# Fitting a Minibinder to a Bacterial Prolyl Isomerase

A binding site that mixes hydrophobic and charged groups poses a double problem: a partner must cover the nonpolar surface closely while compensating the polar groups it takes away from water. The target here, a bacterial peptidyl-prolyl cis-trans isomerase, presents such a site, with aromatic and aliphatic side chains bordered by loops that carry arginine and glutamate.

Target sequence: MGKAIQFEDLRPGNGPTAERGHTVTIRYTGFLNRGDKFQENITATFRLGSREVIPGLAYGVEGMRVGGLRRVRVGPHLAYGAAGVPGLIPPNAVLIFEVELLETEEP

The starting minibinder, of 68 residues: DYEYDYKYYENDLDYFIAEKGFPYVPEIFKEFLKENGISDEEKANYLGHSFYKYFSKKIEEKFKELNQ

Predicted structure:
């Protein structure tokens, strides 16, 4: 049993903390475990605790502060699992995200 | 700077999405791309957020059908 998620703050941020229930806006880049980007500088706004993003990305954003930059390593169970996404995400893929928290708002 | 283990599944729906829903990803992804007019060149950009939102909603509908 490996760790489902790991993260490291590259820049801790000075603003408000993202908490479950908040609406957050992030900008993120996704990598396959070997370093290949599969998406870059994607902006997303969503409510933490909803099912609007893969679970590993949601968990990685919780606790970030606005202005922060976090590297998140997401195990397959919190991404696309054993199936992956044909042609894009291999089966059982670990994904790496670099995530910047741009904004967090209470409900 | 720090890491932690999460329990994968907080409830039956999260378990269902992960264990029963993921096999439907190829089919639902194709449907998602068609409905939104997304090209092959851009499709990877929708992973992580837009597609997952669509996918999880579709799987949630299946979960509700099975539990009625």
């Amino acid at each position: 049993m490996g760790k489902a998620i790991q993260f490291e703050d590259l820049r801790p941020g000075n603003g408000p903390t993202a908490e479950r229930g908040h609406t957050v806006t992030i900008r993120y880049t996704g990598f396959l475990n070997r370093g290949d980007k599969f998406q870059e500088n994607i902006t997303a706004t969503f409510r933490l605790g909803s099912r609007e993003v893969i679970p590993g990305l949601a968990y990685g954003v919780e606790g970030m502060r606005v202005g922060g930059l976090r590297r998140v390593r997401v195990g397959p169970h919190l991404a696309y699992g054993a199936a992956g996404v044909p042609g894009l995400i291999p089966p059982n893929a670990v994904l790496i995200f670099e995530v910047e928290l741009l904004e967090t708002e209470e409900p | 700077d720090y890491e932690y283990d999460y329990k994968y599944y907080e409830n039956d729906l999260d378990y269902f999405i992960a264990e029963k829903g993921f096999p439907y990803v190829p089919e639902i992804f194709k449907e998602f791309l068609k409905e939104n007019g997304i090209s092959d060149e851009e499709k990877a950009n929708y992973l992580g957020h837009s597609f997952y939102k669509y996918f999880s909603k579709k799987i949630e509908e299946k979960f509700k059908e099975l539990n009625q």

All structures and binding effects below are computed rather than measured, and may be mistaken.

Binder residues 47 and 48 sit at the center of the site, near target Y28, Q39, I54 and Y80. Helix 1 runs from target R51 to the loop around target V85, and helix 3 lies along target residues 51–55. Each candidate carries one or more swaps in the binder and is compared with the baseline, the best design so far.

## Helices 1 and 3 against the target's loops

The first candidate is K53H, in helix 3, where the lysine rests against target E52 and forms a salt bridge with it. The prediction is essentially unchanged, and the baseline stays. Histidine still touches E52 but makes no salt bridge, which suggests that this ion pair adds little.

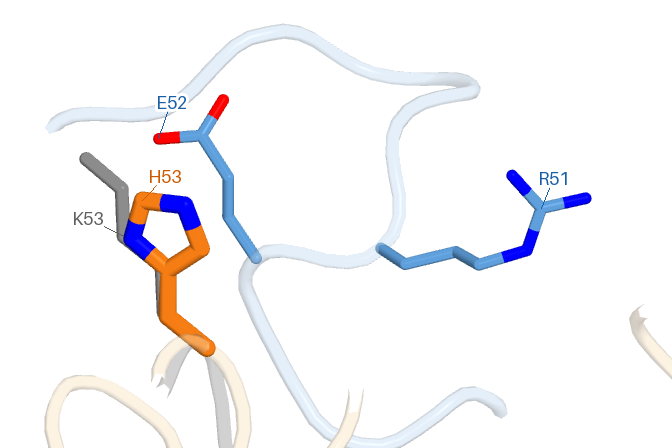
K53H near target R51 and E52, with the old side chain gray, the new one orange and target residues blue. Here and below, any dashes link polar atoms that lie close in one sampled model; the discussion ignores those that don't recur across predictions.

In E3D/L13F/V25I/F51H, the loop residue E3 has no lasting partner, while L13, V25 and F51 touch target R51, V85 and Y80, respectively. This candidate is expected to be a much weaker binder. It cannot be placed reliably on the target, so its contacts cannot show which swap is responsible.

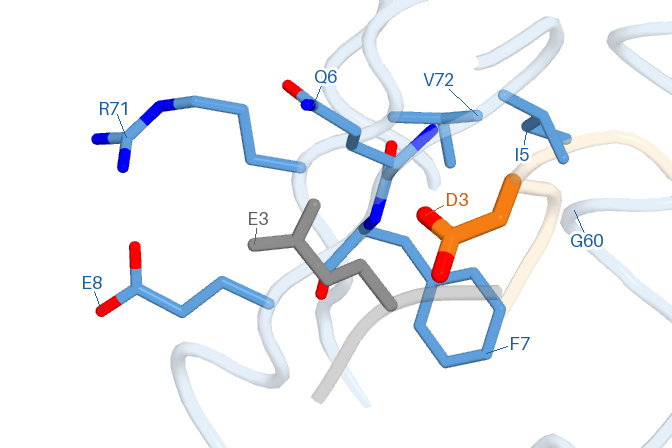
E3D, laid onto the baseline's pose, near target I5, Q6, F7 and E8.

Next comes D5L/F22Y/A44E/F51Y. D5 grazes target A4, F22 covers target A79, Y80 and G81, and F51 also meets Y80. Binder A44 touches target L88 and hydrogen-bonds through its backbone to target Q39. The candidate comes out far behind in the prediction, with no dependable binding geometry. New hydroxyls and a carboxylate may suit these largely nonpolar contacts poorly, but their effects cannot be separated.

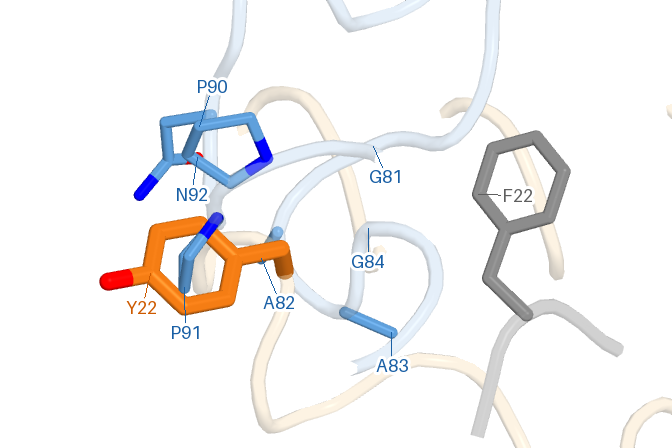
F22Y, superposed on the baseline's pose, with target G81, A82, A83 and G84.

Y9Q/D14Y/P26Y/F29M alters helix 1 and the loop before it. Y9 brushes target H77, D14 forms a salt bridge with target R51, P26 meets target P86, and F29 lies against target V85 and L88. Much weaker binding is expected, and the modelled placement is uncertain. Tyrosine cannot replace the charge of D14, which is one of several possible causes.

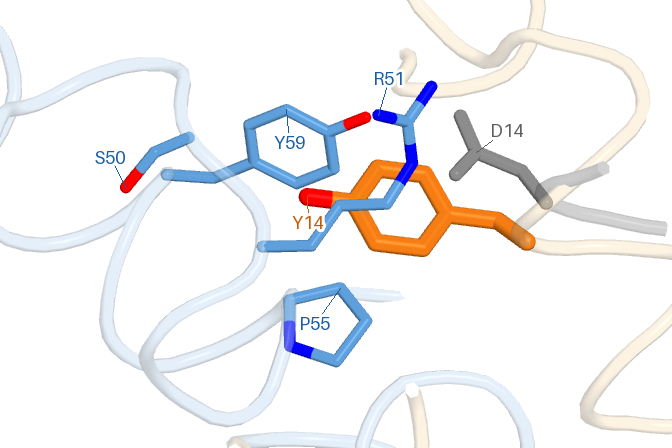
D14Y with target S50, R51, P55 and Y59.

N11H/A18K/F51N/Y52F changes two residues that only skim the target, N11 at R51 and A18 at H77, along with two aromatics of helix 3. F51 contacts target Y80, and Y52 spans target R51, V53, I54 and P55. The prediction puts this candidate far behind, without a trustworthy pose. Losing the ring at position 51 is a plausible contributor, though it is not isolated.

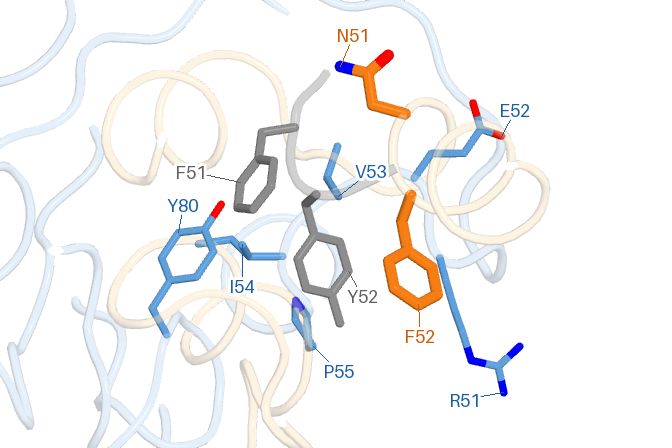
Y52F and F51N, laid onto the baseline's pose, beside target R51 through P55 and Y80.

## Target Y80 and the central pocket

F22L replaces the helix 1 ring that covers target A79, Y80 and G81. It is expected to be a stronger binder and becomes the baseline. Of those partners, leucine keeps only Y80. Nearby, P26 gains target A83 and V25 loses target V85. The smaller side chain may let the helix settle more comfortably against this loop.

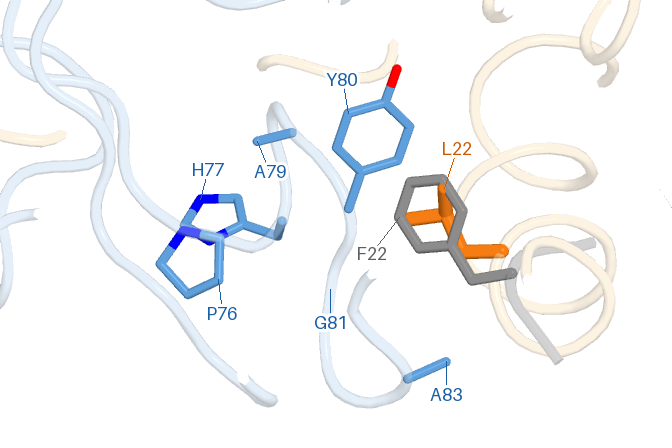
F22L among target H77, A79, Y80, G81 and A83.

In Y6H/N45K/G48T/K53H, Y6 has no regular contact, N45 touches target I42, and K53 pairs with target E52. G48, in the loop after helix 2, makes backbone hydrogen bonds to target I54 and Y80. The candidate comes out ahead in the prediction, and all four swaps are carried forward.

T48 keeps the backbone bond to target I54, nestles against target Y28, I54, L57 and F97, and hydrogen-bonds to target Q39. Threonine offers both a methyl group and a hydroxyl, a good match for a hydrophobic pocket with a polar spot. It is the likeliest source of the gain, although untested alone: H6 remains unengaged, K45 only grazes the target, and H53 gives up the salt bridge.

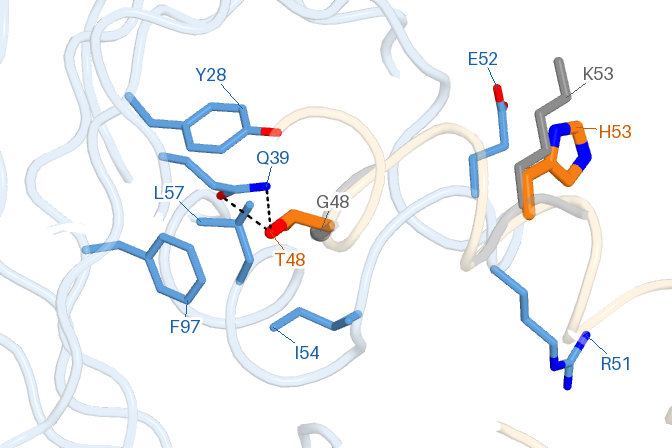
G48T and K53H with target Y28, Q39, E52, I54, L57 and F97.

E3D/P26G/L47I/E61K follows. E3 lightly touches target G2 and H77, P26 meets target P86, and E61 has no steady partner. L47, in helix 2, contacts target F38, V85, L88 and I89, with a backbone hydrogen bond to target Y80. Stronger binding is predicted, making this the new baseline.

I47 retains that bond and trades packing against target I89 for Y80. G26 scarcely reaches target P86, and D3 and K61 make no lasting contact. A better isoleucine fit or a more adaptable helix 1 could contribute, but the contacts do not settle the cause.

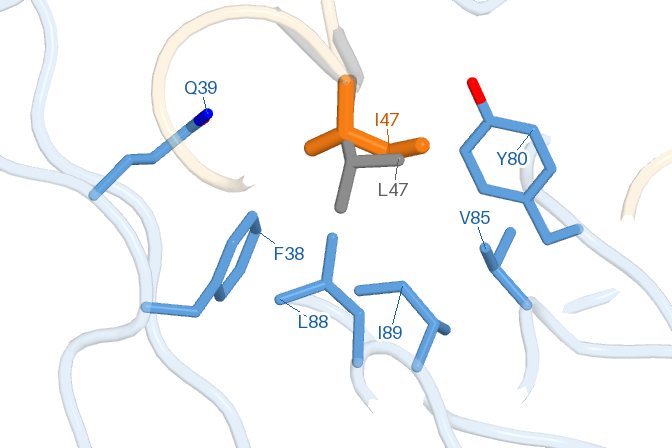
L47I surrounded by target F38, Q39, Y80, V85, L88 and I89.

S50P changes a serine at the start of helix 3 that has no regular target contact. The candidate is predicted to be about level with the baseline and is not adopted. Proline is likewise unengaged, although other contacts shift, including loss of the backbone bond between T48 and target I54. Proline is often tolerated in a helix's first turn, which may apply here.

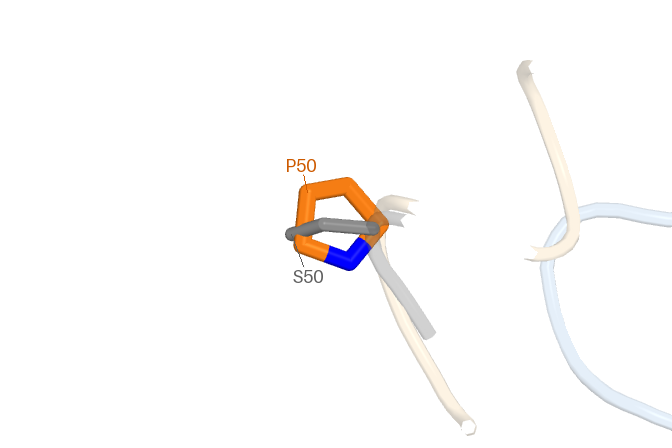
S50P, with no target residue close enough to be drawn.

## The pocket wall and the region around target R51

In D12E/L22G/I47L/H53K, D12 has no steady partner, L22 rests on target Y80, I47 contacts target F38, Y80, V85 and L88, and H53 touches target E52. The result is expected to be a much weaker binder. E12 remains unengaged, L47 reaches target I89, and K53 restores the salt bridge. G22, however, leaves target Y80 and merely brushes A83. Glycine removes hydrophobic surface and tends to destabilize helices, making it the leading suspect.

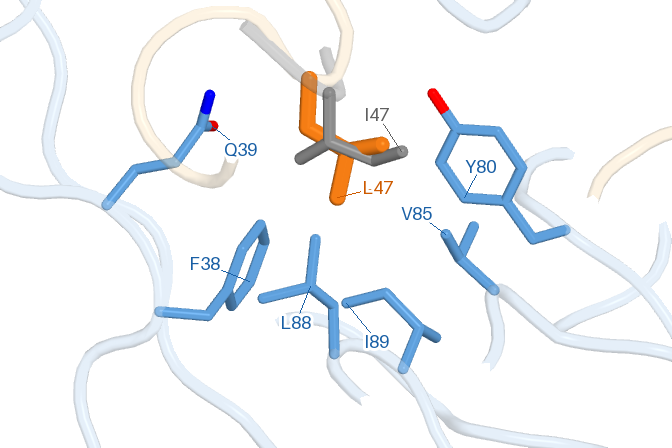
I47L with target F38, Q39, Y80, V85, L88 and I89.

L13F alone replaces the helix 1 leucine that lies against target R51. It falls far behind in the prediction. Phenylalanine still touches R51, so the contacts leave the loss unexplained; the rigid ring may simply fit less well. This swap could also have contributed to the earlier result for E3D/L13F/V25I/F51H.

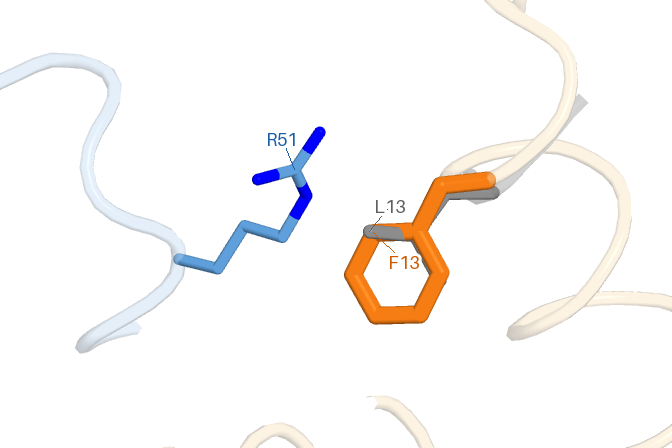
L13F beside target R51.

Y8F/I17Q/F51M/Y52F involves Y8, which touches target A4 and H77, and I17, which skims target R51. F51 and Y52 both meet target Y80, and Y52 also covers target R51 and V53 through P55. Predicted binding is much weaker, and no reliable pose emerges. Every candidate that replaces F51 shares this fate, suggesting that phenylalanine matters there, although other swaps always accompany the change.

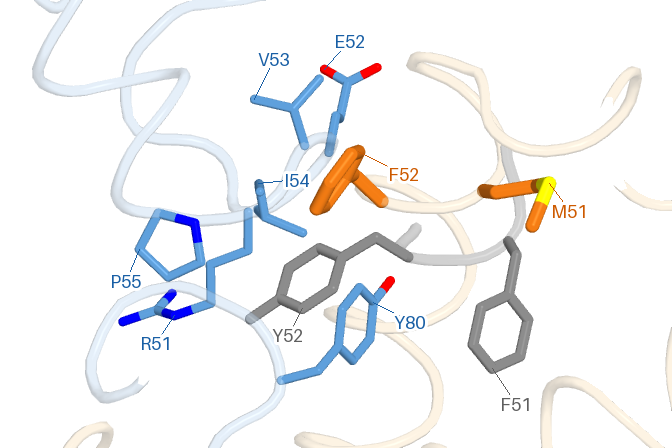
Y52F and F51M, superposed on the baseline's pose, with target R51 through P55 and Y80.

I47L by itself tests the isoleucine lying against target F38, Y80, V85 and L88. The two designs come out about even in the prediction, so I47 stays. Leucine trades packing against target Y80 for I89 and keeps the backbone bond to Y80. Either isomer appears acceptable, which argues against crediting L47I alone for the earlier gain.

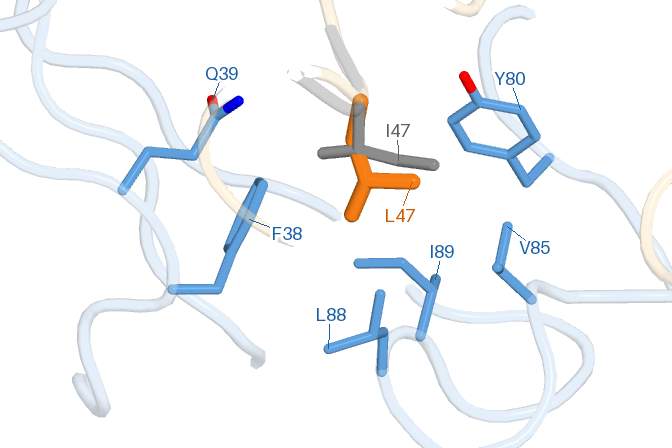
The single swap I47L among target F38, Y80, V85, L88 and I89.

## Helix 1 along the loop around target V85

In N11D/A18E/V25M/F29I, N11 hydrogen-bonds to target R51 and A18 grazes target H77. V25 contacts target Y80 and V85, while F29 covers target V85 and L88. This candidate comes out far behind in the prediction. D11 gains a salt bridge to target R51 and E18 a hydrogen bond to target Y59, but M25 keeps only target Y80, and I29 hardly reaches the loop. The new polar contacts apparently do not make up for the lost hydrophobic packing.

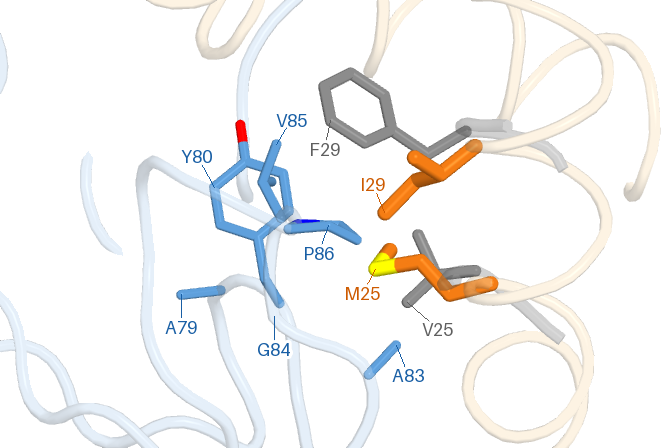
V25M and F29I, with the old binder laid onto the new pose, near target Y80, G84, V85 and P86.

H6Y/L22G/I47L/H53K changes the unengaged H6, together with L22 on target Y80, I47 in the hydrophobic patch around target F38, and H53 beside target E52. It is expected to be a weaker binder. Y6 now touches target Y59, L47 reaches target I89, and K53 regains its salt bridge, but G22 again loses target Y80. Since the exchanges at 47 and 53 make little difference when tested singly, L22G is the probable cause.

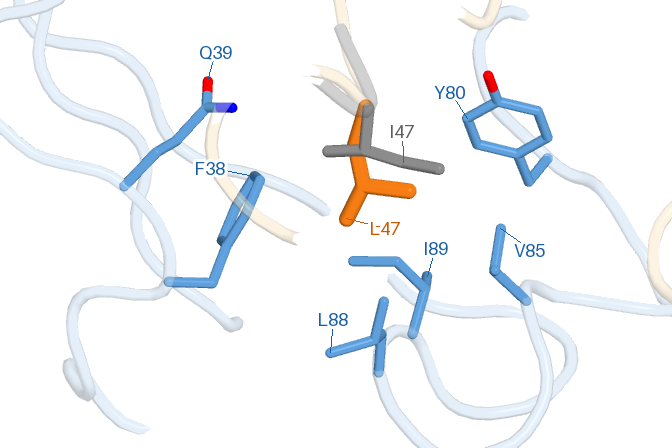
I47L in this combination, with target F38, Q39, Y80, V85, L88 and I89.

P23D replaces a helix 1 proline in glancing contact with target A83. The prediction places it behind the baseline. Aspartate finds no steady partner, and target L88 loses contact with binder A44 and I47 while gaining K43. Removing the proline may alter the shape of the helix and shift its neighbors.

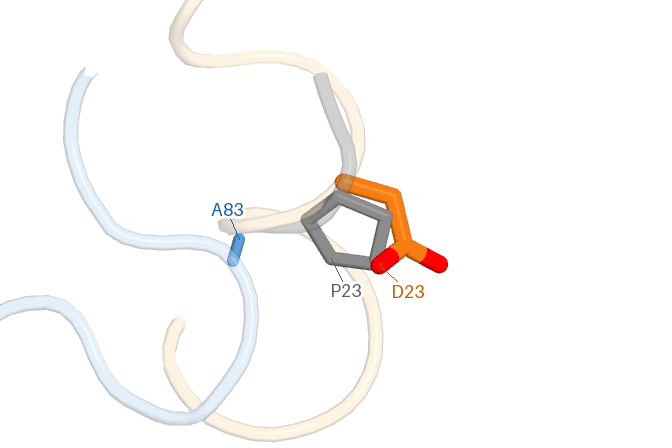
P23D near target A83.

## The interface as a whole

The best design is the baseline established by E3D/P26G/L47I/E61K. Relative to the start it carries E3D/Y6H/F22L/P26G/N45K/L47I/G48T/K53H/E61K. It is expected to be a much stronger binder than the starting design, and its interface is modelled with confidence.

Final sequence: DYDYDHKYYENDLDYFIAEKGLPYVGEIFKEFLKENGISDEEKAKYITHSFYHYFSKKIEKKFKELNQ

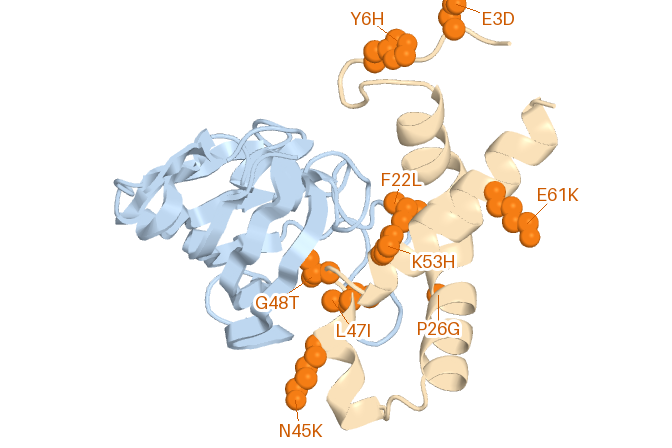
The final complex, with the target pale blue, the binder pale orange and side chains that differ from the start as orange spheres.

At the center of this site, the predictions favor isoleucine or leucine at binder position 47 and, judging from its contacts, threonine at 48, which packs against target Y28, I54 and F97 while hydrogen-bonding to Q39. Around that center they favor a hydrophobic cover for target Y80, V85 and L88: leucine at 22, supported by V25, F29, F51 and Y52. The evidence for those four supporting residues comes only from combined swaps. Target R51 is met by L13 and the carboxylate of D14, whereas position 53 accepts histidine or lysine.

The predictions argue against phenylalanine at 13 and aspartate in place of P23, and, less directly, against glycine at 22 or replacing F51. They also discourage giving up hydrophobic packing along helix 1 in exchange for extra salt bridges at the rim.